# Designing a nanobody against a bacterial ABM domain-containing protein

Target, an ABM domain-containing protein: MNNNIIEMLTFKIKKEVTEEKILKLSKAFEEALKREVNGFIKRSLSKDCIGNKWIELIWWDSMESASIALDKIPKTCEFKEYCSILEDDESPLIYLKEVTSV

Starting nanobody (both chains are numbered sequentially): QVQLVESGGGSVQAGGSLRLSCAASGYTDDILAMAWFRQAPGKGDERVAVILIIMRQKNYADSVKGRFTISQDNAKNTVYLQMNSLKPEDTALYYCASKSSLRDLDNMDNWGQGTQVTVSS

Here is the predicted structure of the unmutated complex.
């Protein structure tokens, strides 16, 4: 069993937001993740093939790093701008322990 | 300092609705989460609903899911709790809390004085 922590969030974007817009903001947000938290490993942003939800996965080297991100990232302008184009949602922020990977 | 002032409590018949408000004032720029808690007579505190201010993500206790809705008005630094289909077991002192960190949302930084909600059968 490895020690990687996967942060998972699902969301919808506001109807008027273009895919070009979210990809631009997503890239800026990714740069903030790399800048602010040393334990960031990688990120995947995926779109539901059939529905209209987006799924964000972020790999952290530990739960401690993920917790530090909870303090630092919400205060960045990149995160605030990224969140401004999302619809309100009740999906929880979920932390998963990676059991196996290939 | 952050000051939290609740309003909107009162008495209502079972099946009724109430809307609670929590206005934040003072140094509010660092608030990342706001929550509603309740304490019923002889019970411990229960976190009823949480909203992550920037992410606009919401979470509810199982006992109120589907009946209560938390929302925010950032222009007024105010969060609301819309309580529908009220039951006698919802009778409690409801109080607002805020935190400048997303860690450990059961231990909040600031607390309001509370507003009483009484639901009669």

All structures and binding effects here are model predictions, not experimental findings.

## Variant 1

The nanobody takes three mutations: isoleucine 54 to valine and glutamine 57 to arginine in CDR2, and serine 101 to threonine in CDR3. On the target, Ile54 packs against Pro74, Phe79, Lys80 and Cys83, Gln57 grazes Leu9 and the Asp89 loop, and Ser101 hydrogen-bonds to Asp71. How does predicted affinity change?

Result: It rises sharply, and this variant becomes the current lead. Arg57 forms a salt bridge with target Asp89, packs against Leu9 and hydrogen-bonds to the Thr10 and Ser91 backbones. Val54 loses Pro74, while Thr101 rests against Asp71. Arginine's reach and charge may explain the gain, but no mutation is tested alone.

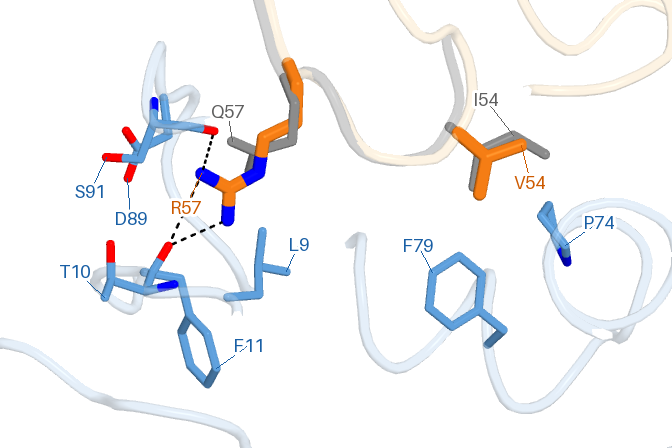
Glutamine 57 to arginine and isoleucine 54 to valine near target Phe79 and Asp89, with old side chains gray, new ones orange and target residues blue. Only one of the repeated predictions is pictured each time, with dashes for its possible hydrogen bonds; some don't hold up in repeat predictions, and the text doesn't count them.

## Variant 2

Arginine 57, anchored at target Asp89, goes to methionine, and CDR3 arginine 103, lying against target Ser67 and Leu70, goes to leucine. How would you rate this pair?

Result: Most likely harmful to predicted binding. Met57 packs against target Leu9, Pro92 and Leu93 but cannot keep the salt bridge or hydrogen bonds, and Leu103 reaches only Ser67. Either mutation could be responsible.

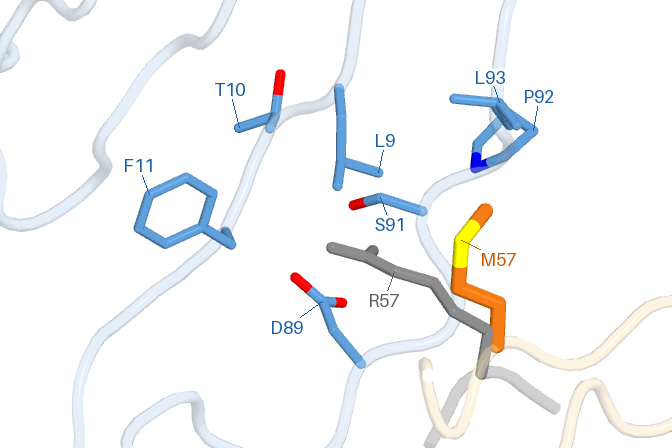
Arginine 57 to methionine beside target Leu9, Asp89, Pro92 and Leu93.

## Variant 3

In CDR2, arginine 56 goes to glycine. The arginine forms a salt bridge with target Asp88 and a backbone hydrogen bond with Asp89. Would this variant outcompete the current lead?

Result: No, it is predicted to lose by a wide margin. Gly56 scarcely reaches either aspartate. Removing the side chain sacrifices charge pairing and packing, and glycine's flexibility may also loosen CDR2.

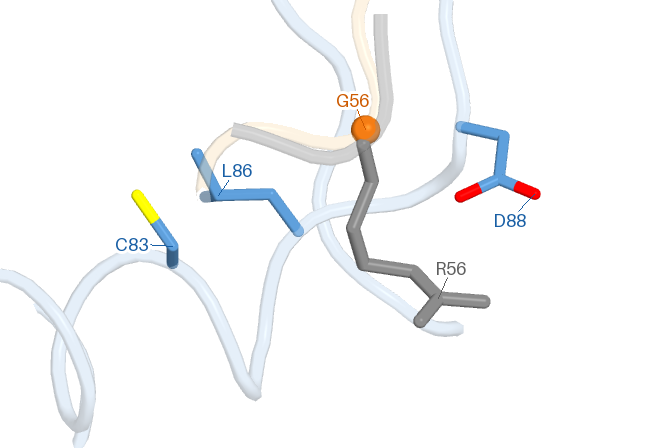
Arginine 56 to glycine near target Leu86 and Asp88.

## Variant 4

Aspartate 30 in CDR1 goes to tyrosine, and lysine 58 in CDR2 to asparagine. Asp30 has no lasting target contact, while Lys58 pairs with target Asp88 and bonds backbone to backbone with Asp89. Is this affinity-enhancing, affinity-reducing or affinity-neutral?

Result: Affinity-reducing, the model predicts. Tyr30 also stays clear of the target. Asn58 keeps the backbone bond but loses the salt bridge, so a neutral side chain may suit this acidic loop less well.

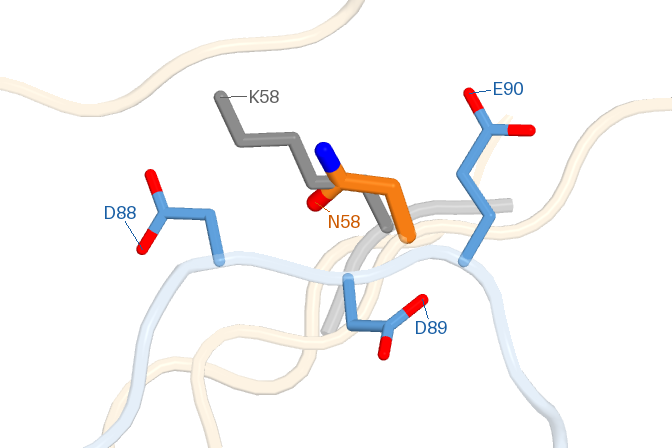
Lysine 58 to asparagine beside target Asp88, Asp89 and Glu90.

## Variant 5

Methionine 55, a CDR2 residue resting on target Leu9 and Phe79, goes to isoleucine. Arginine 56, the partner of target Asp88, goes to glycine. By your best estimate, is binding strengthened, weakened or preserved?

Result: Greatly weakened, by the computed estimate. The model cannot place the nanobody reliably. Gly56 is already costly alone, so the effect of Ile55 remains unknown.

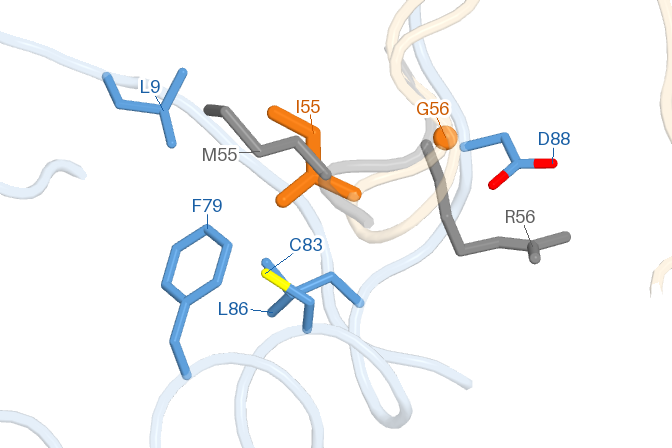
Methionine 55 to isoleucine and arginine 56 to glycine near target Phe79 and Asp88.

## Variant 6

This variant changes leucine 32 to phenylalanine in CDR1, arginine 57 to aspartate, and leucine 102 to asparagine in CDR3. On the target, Leu32 touches Pro74 and Lys75, Arg57 pairs with Asp89, and Leu102 packs against Leu70. What happens to predicted affinity?

Result: It falls steeply, and no dependable binding arrangement emerges. Asp57 would put a negative charge near the target's acidic loop, and Asn102 would remove a hydrophobic contact, but the effects cannot be separated.

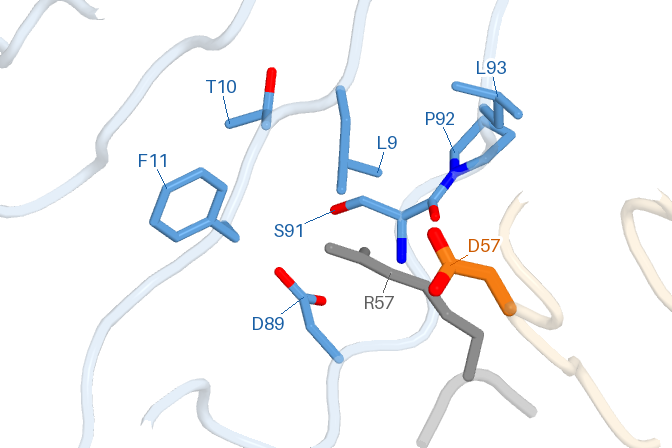
Arginine 57 to aspartate near target Thr10, Asp89 and Ser91.

## Variant 7

Leucine 32, which lies against target Pro74 and Lys75, goes to asparagine. How does this mutation rate for binding?

Result: Most likely beneficial, according to the model, and the variant becomes the current lead. Asn32 retains the Pro74 contact. In CDR3, Thr101 gains a hydrogen bond to target Asp71, while Leu102 gains a backbone bond with Leu70 and packing against Pro74. Although Lys58 loses its salt bridge, the smaller polar residue may let CDR3 settle closer to the helix.

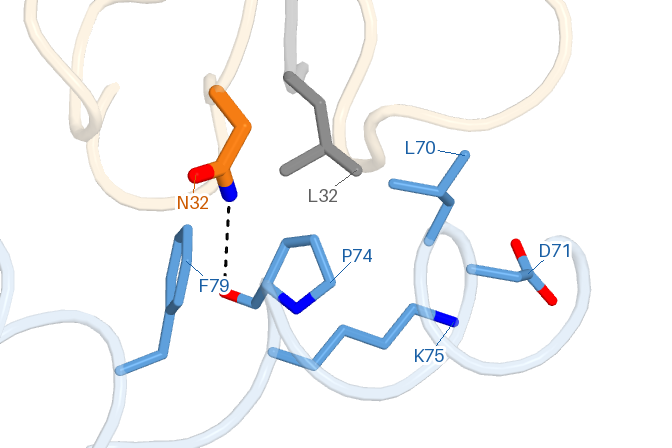
Leucine 32 to asparagine near target Pro74 and Lys75.

## Variant 8

Leucine 102 goes to asparagine. The leucine packs against target Leu70 and Pro74 and shares a backbone hydrogen bond with Leu70. Would the variant beat the current lead for the target?

Result: No, it is expected to lose heavily. Asn102 only brushes those residues, and neighbouring Arg103 loses its contacts with target Glu64 and Leu70. The swap that helps at position 32 probably fails here because this side chain must cover a nonpolar patch.

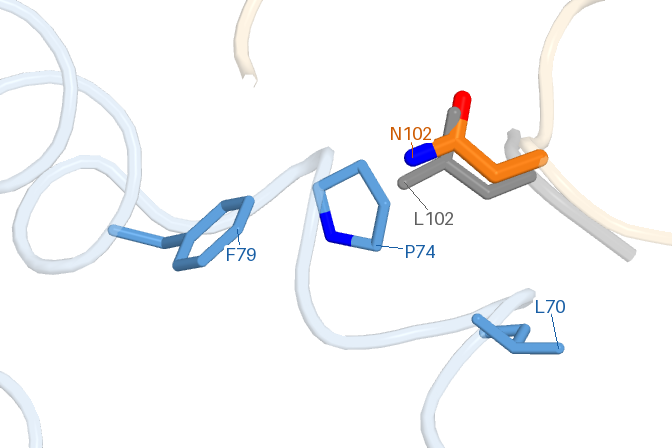
Leucine 102 to asparagine beside target Leu70, Pro74 and Phe79.

## Variant 9

Arginine 56, with its salt bridge to target Asp88 and backbone bond to Asp89, goes to asparagine. Does this enhance affinity, reduce it or leave it unchanged?

Result: Strongly affinity-reducing, as predicted by the model. Asn56 still touches Asp88 and hydrogen-bonds to it, but the salt bridge and backbone bond disappear. A short, neutral amide apparently cannot replace arginine's length and charge.

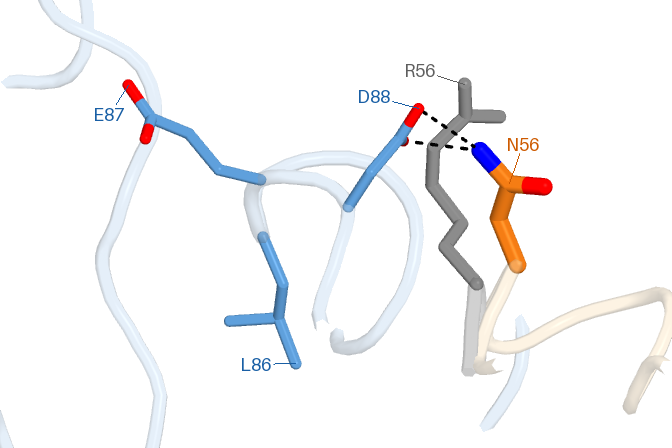
Arginine 56 to asparagine beside target Leu86, Glu87 and Asp88.

## Variant 10

In CDR3, serine 100 goes to tyrosine and threonine 101 to arginine. Ser100 skims target Pro74, while Thr101 packs against and hydrogen-bonds to target Asp71. Do you estimate stronger, weaker or unchanged binding?

Result: Much weaker, by this prediction. Tyr100 hydrogen-bonds to target Lys75 and Arg101 forms a salt bridge with Asp71, yet Leu102 loses its backbone bond and its Pro74 contact. The bulkier pair may push CDR3 out of place, costing more than the new bonds provide.

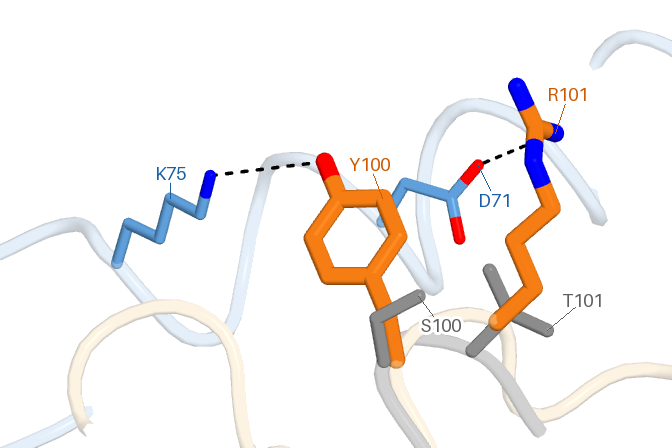
Threonine 101 to arginine and serine 100 to tyrosine near target Asp71 and Lys75, with the old nanobody laid onto the new pose.

## Variant 11

Methionine 55 goes to leucine and lysine 58 to arginine. Met55 packs against target Leu9 and Phe79, and Lys58 bonds to target Asp89 through its backbone. How does predicted affinity respond?

Result: It rises, making this variant the current lead. Leu55 sits against target Phe79 and Leu93, and Arg58 adds packing against Glu90. Arg56 now engages target Leu86, though it nears the like-charged Lys14, and Arg57 loses its salt bridge. A closer fit along the target loop may explain the gain, which could come from either mutation.

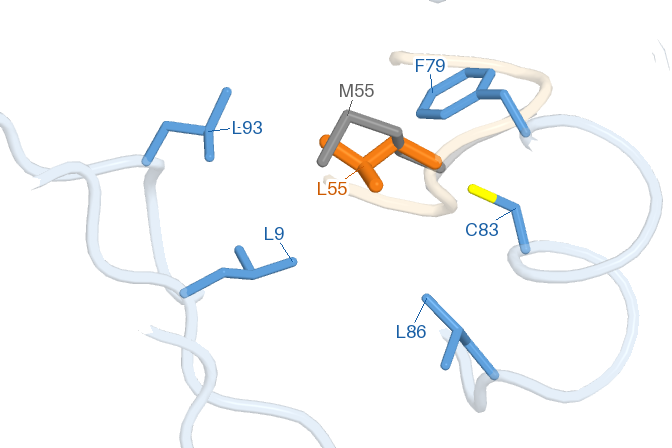
Methionine 55 to leucine among target Leu9, Phe79 and Leu93.

## Variant 12

The mutations are asparagine 32 to alanine, valine 54 to glycine and arginine 56 to asparagine. On the target, Asn32 hydrogen-bonds to the Pro74 backbone, Val54 packs against Phe79, Lys80 and Cys83, and Arg56 holds Leu86, Asp88 and Asp89. What rating does this combination earn?

Result: Most likely very harmful to modelled binding. Ala32 and Gly54 hardly reach the target, and Asn56 lacks the Asp88 salt bridge, although Arg58 picks one up. Asn56 is damaging alone, and the lost packing may add to the cost.

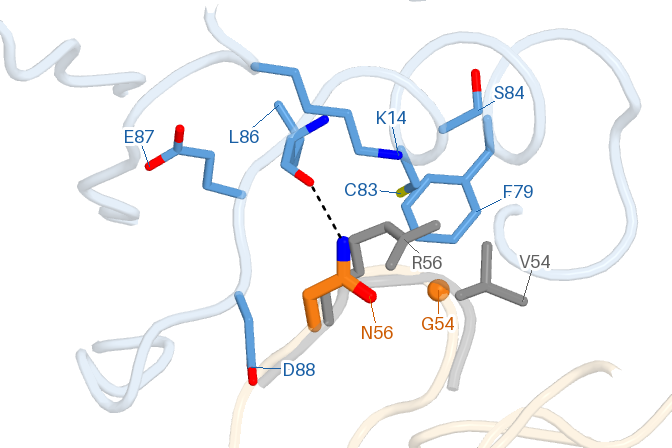
Arginine 56 to asparagine and valine 54 to glycine near target Phe79, Cys83 and Asp88.

## Variant 13

Arginine 58, which rests on target Glu90 and shares a backbone bond with Asp89, goes to asparagine. Could this variant outcompete the current lead?

Result: No, in the model it would plausibly lose. The backbone bond survives, but the Glu90 contact goes. Together with variant 4, this suggests that a long, positive side chain suits this spot beside the acidic loop.

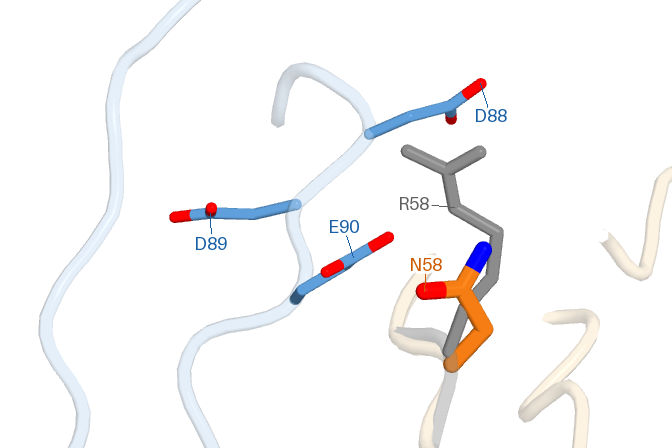
Arginine 58 to asparagine beside target Asp88, Asp89 and Glu90.

## Variant 14

Serine 100, only marginally in contact with target Pro74, goes to threonine. Which category fits: affinity-enhancing, affinity-reducing or affinity-neutral?

Result: Predicted to be about affinity-neutral, so the current lead keeps its serine. Thr100 is just as peripheral, and its extra methyl group apparently finds little to touch or disturb.

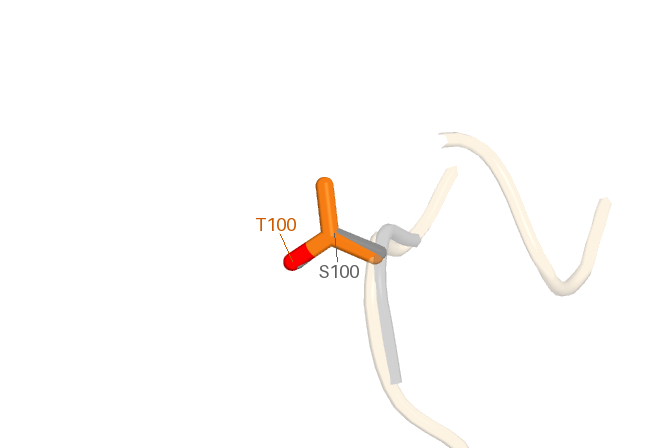
Serine 100 to threonine, with no target residue close enough to be drawn.

## Variant 15

CDR2 changes by leucine 55 to tyrosine, arginine 56 to glutamate and arginine 57 to histidine. On the target, Leu55 packs against Phe79 and Leu93, Arg56 pairs with Asp88, and Arg57 hydrogen-bonds to the Thr10, Glu87 and Ser91 backbones. What is your best estimate for binding?

Result: It weakens greatly, by the model's estimate, and the nanobody's placement becomes uncertain. Glu56 would probably repel target Asp88, Tyr55 may crowd its site, and His57 lacks arginine's reach. Their separate contributions are unknown.

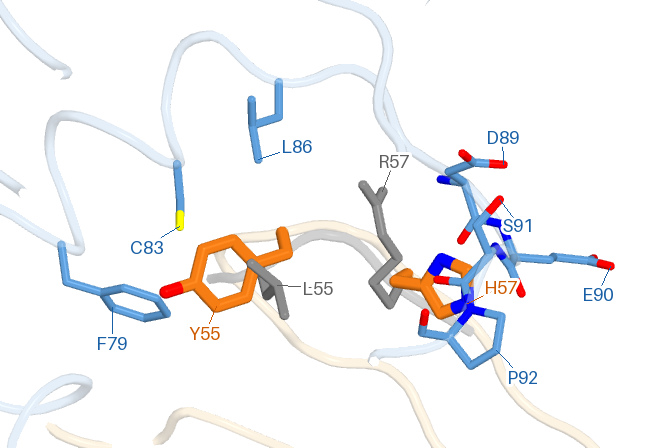
Arginine 57 to histidine and leucine 55 to tyrosine near target Phe79 and Asp89, with the variant laid onto the earlier design's pose.

## Variant 16

Leucine 102, seated against target Leu70 and Pro74, goes to arginine. What change in predicted affinity follows?

Result: It drops sharply, and the model finds no trustworthy complex. As with asparagine, the likely problem is a polar group on a nonpolar patch, here with added length and charge.

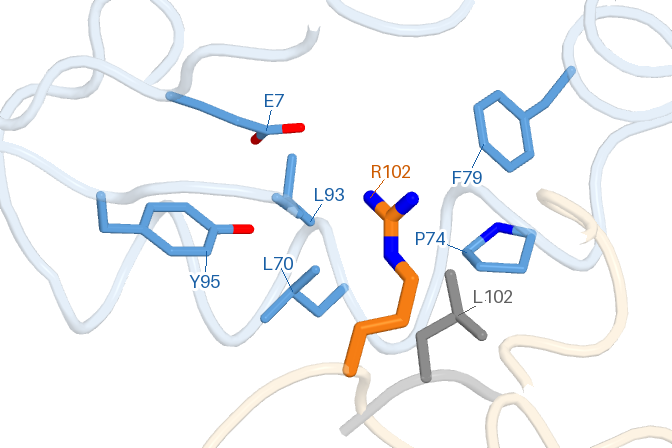
Leucine 102 to arginine near target Leu70, Pro74 and Phe79.

## Variant 17

This variant combines valine 54 to glycine, asparagine 59 to phenylalanine in CDR2, and leucine 102 to phenylalanine. Val54 touches target Phe79, Lys80 and Cys83, Asn59 makes no consistent contact, and Leu102 covers target Leu70 and Pro74. How would you rate the set?

Result: Most likely very harmful, by the prediction. Phe59 reaches target Pro92, and Phe102 keeps leucine's contacts while adding Phe79, but Gly54 only grazes Cys83. Lost packing at position 54 may outweigh those additions, though neither phenylalanine is tested alone.

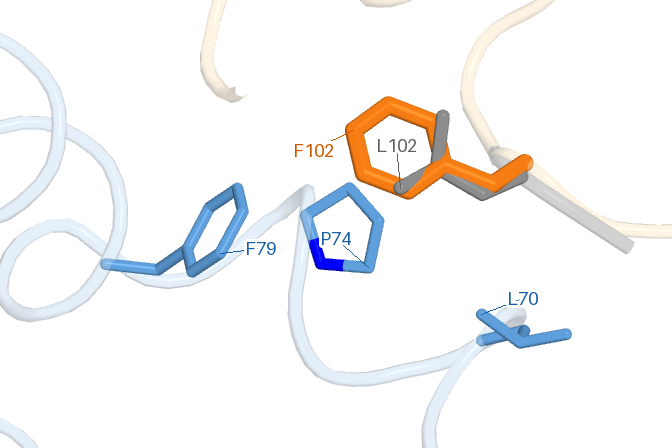
Leucine 102 to phenylalanine beside target Leu70, Pro74 and Phe79.

## Variant 18

Valine 54 goes to alanine, arginine 56 to glycine and arginine 103 to leucine. On the target, Val54 packs around Phe79, Arg56 pairs with Asp88, and Arg103 lies along Ser67 and Leu70 and pairs with Asp71. Would this variant outcompete the current lead?

Result: No, it is predicted to fall far behind, with no reliable docking arrangement. Gly56 alone could explain a large loss, so the costs of Ala54 and Leu103 are unresolved.

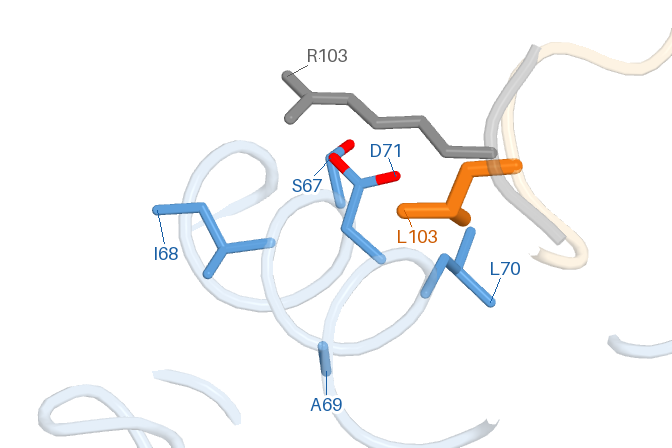
Arginine 103 to leucine near target Ser67, Leu70 and Asp71, with the variant laid onto the earlier design's pose.

## What this target wants from a binder

The best design is variant 11, which carries forward the mutations of variants 1 and 7. Its interface is modelled with confidence, and its predicted binding is far better than the starting nanobody's.

Final sequence: QVQLVESGGGSVQAGGSLRLSCAASGYTDDINAMAWFRQAPGKGDERVAVILIVLRRRNYADSVKGRFTISQDNAKNTVYLQMNSLKPEDTALYYCASKSTLRDLDNMDNWGQGTQVTVSS

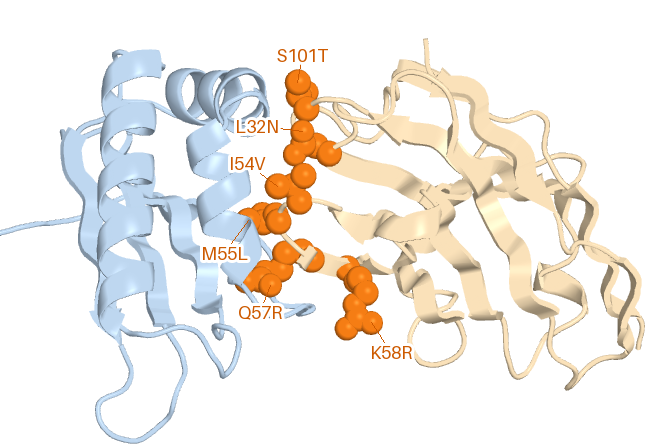
The whole final complex, with the target pale blue, the nanobody pale orange and side chains that differ from the start shown as orange spheres.

Along the target's acidic loop, from Glu87 to Glu90, the predictions favor long, positive side chains at nanobody positions 56 to 58. Arg56, paired with target Asp88, has the clearest support, followed by Arg58. Arg57 hydrogen-bonds to the target backbone but is only tested alongside other mutations.

On the target's nonpolar patches, they favor medium-sized aliphatic residues: Leu102 against Leu70 and Pro74 and, less certainly, Val54 and Leu55 around Phe79. Nearby, the nanobody's small polar Asn32 meets target Pro74, and its Thr101 and Arg103 engage target Asp71. Position 100 tolerates serine or threonine.

The predictions argue against shortening or neutralising positions 56 and 58, and against polar or charged residues at 102. Combined mutations also caution against acidic residues at 56 or 57, glycine at 54, and bulky side chains at 100 and 101 together.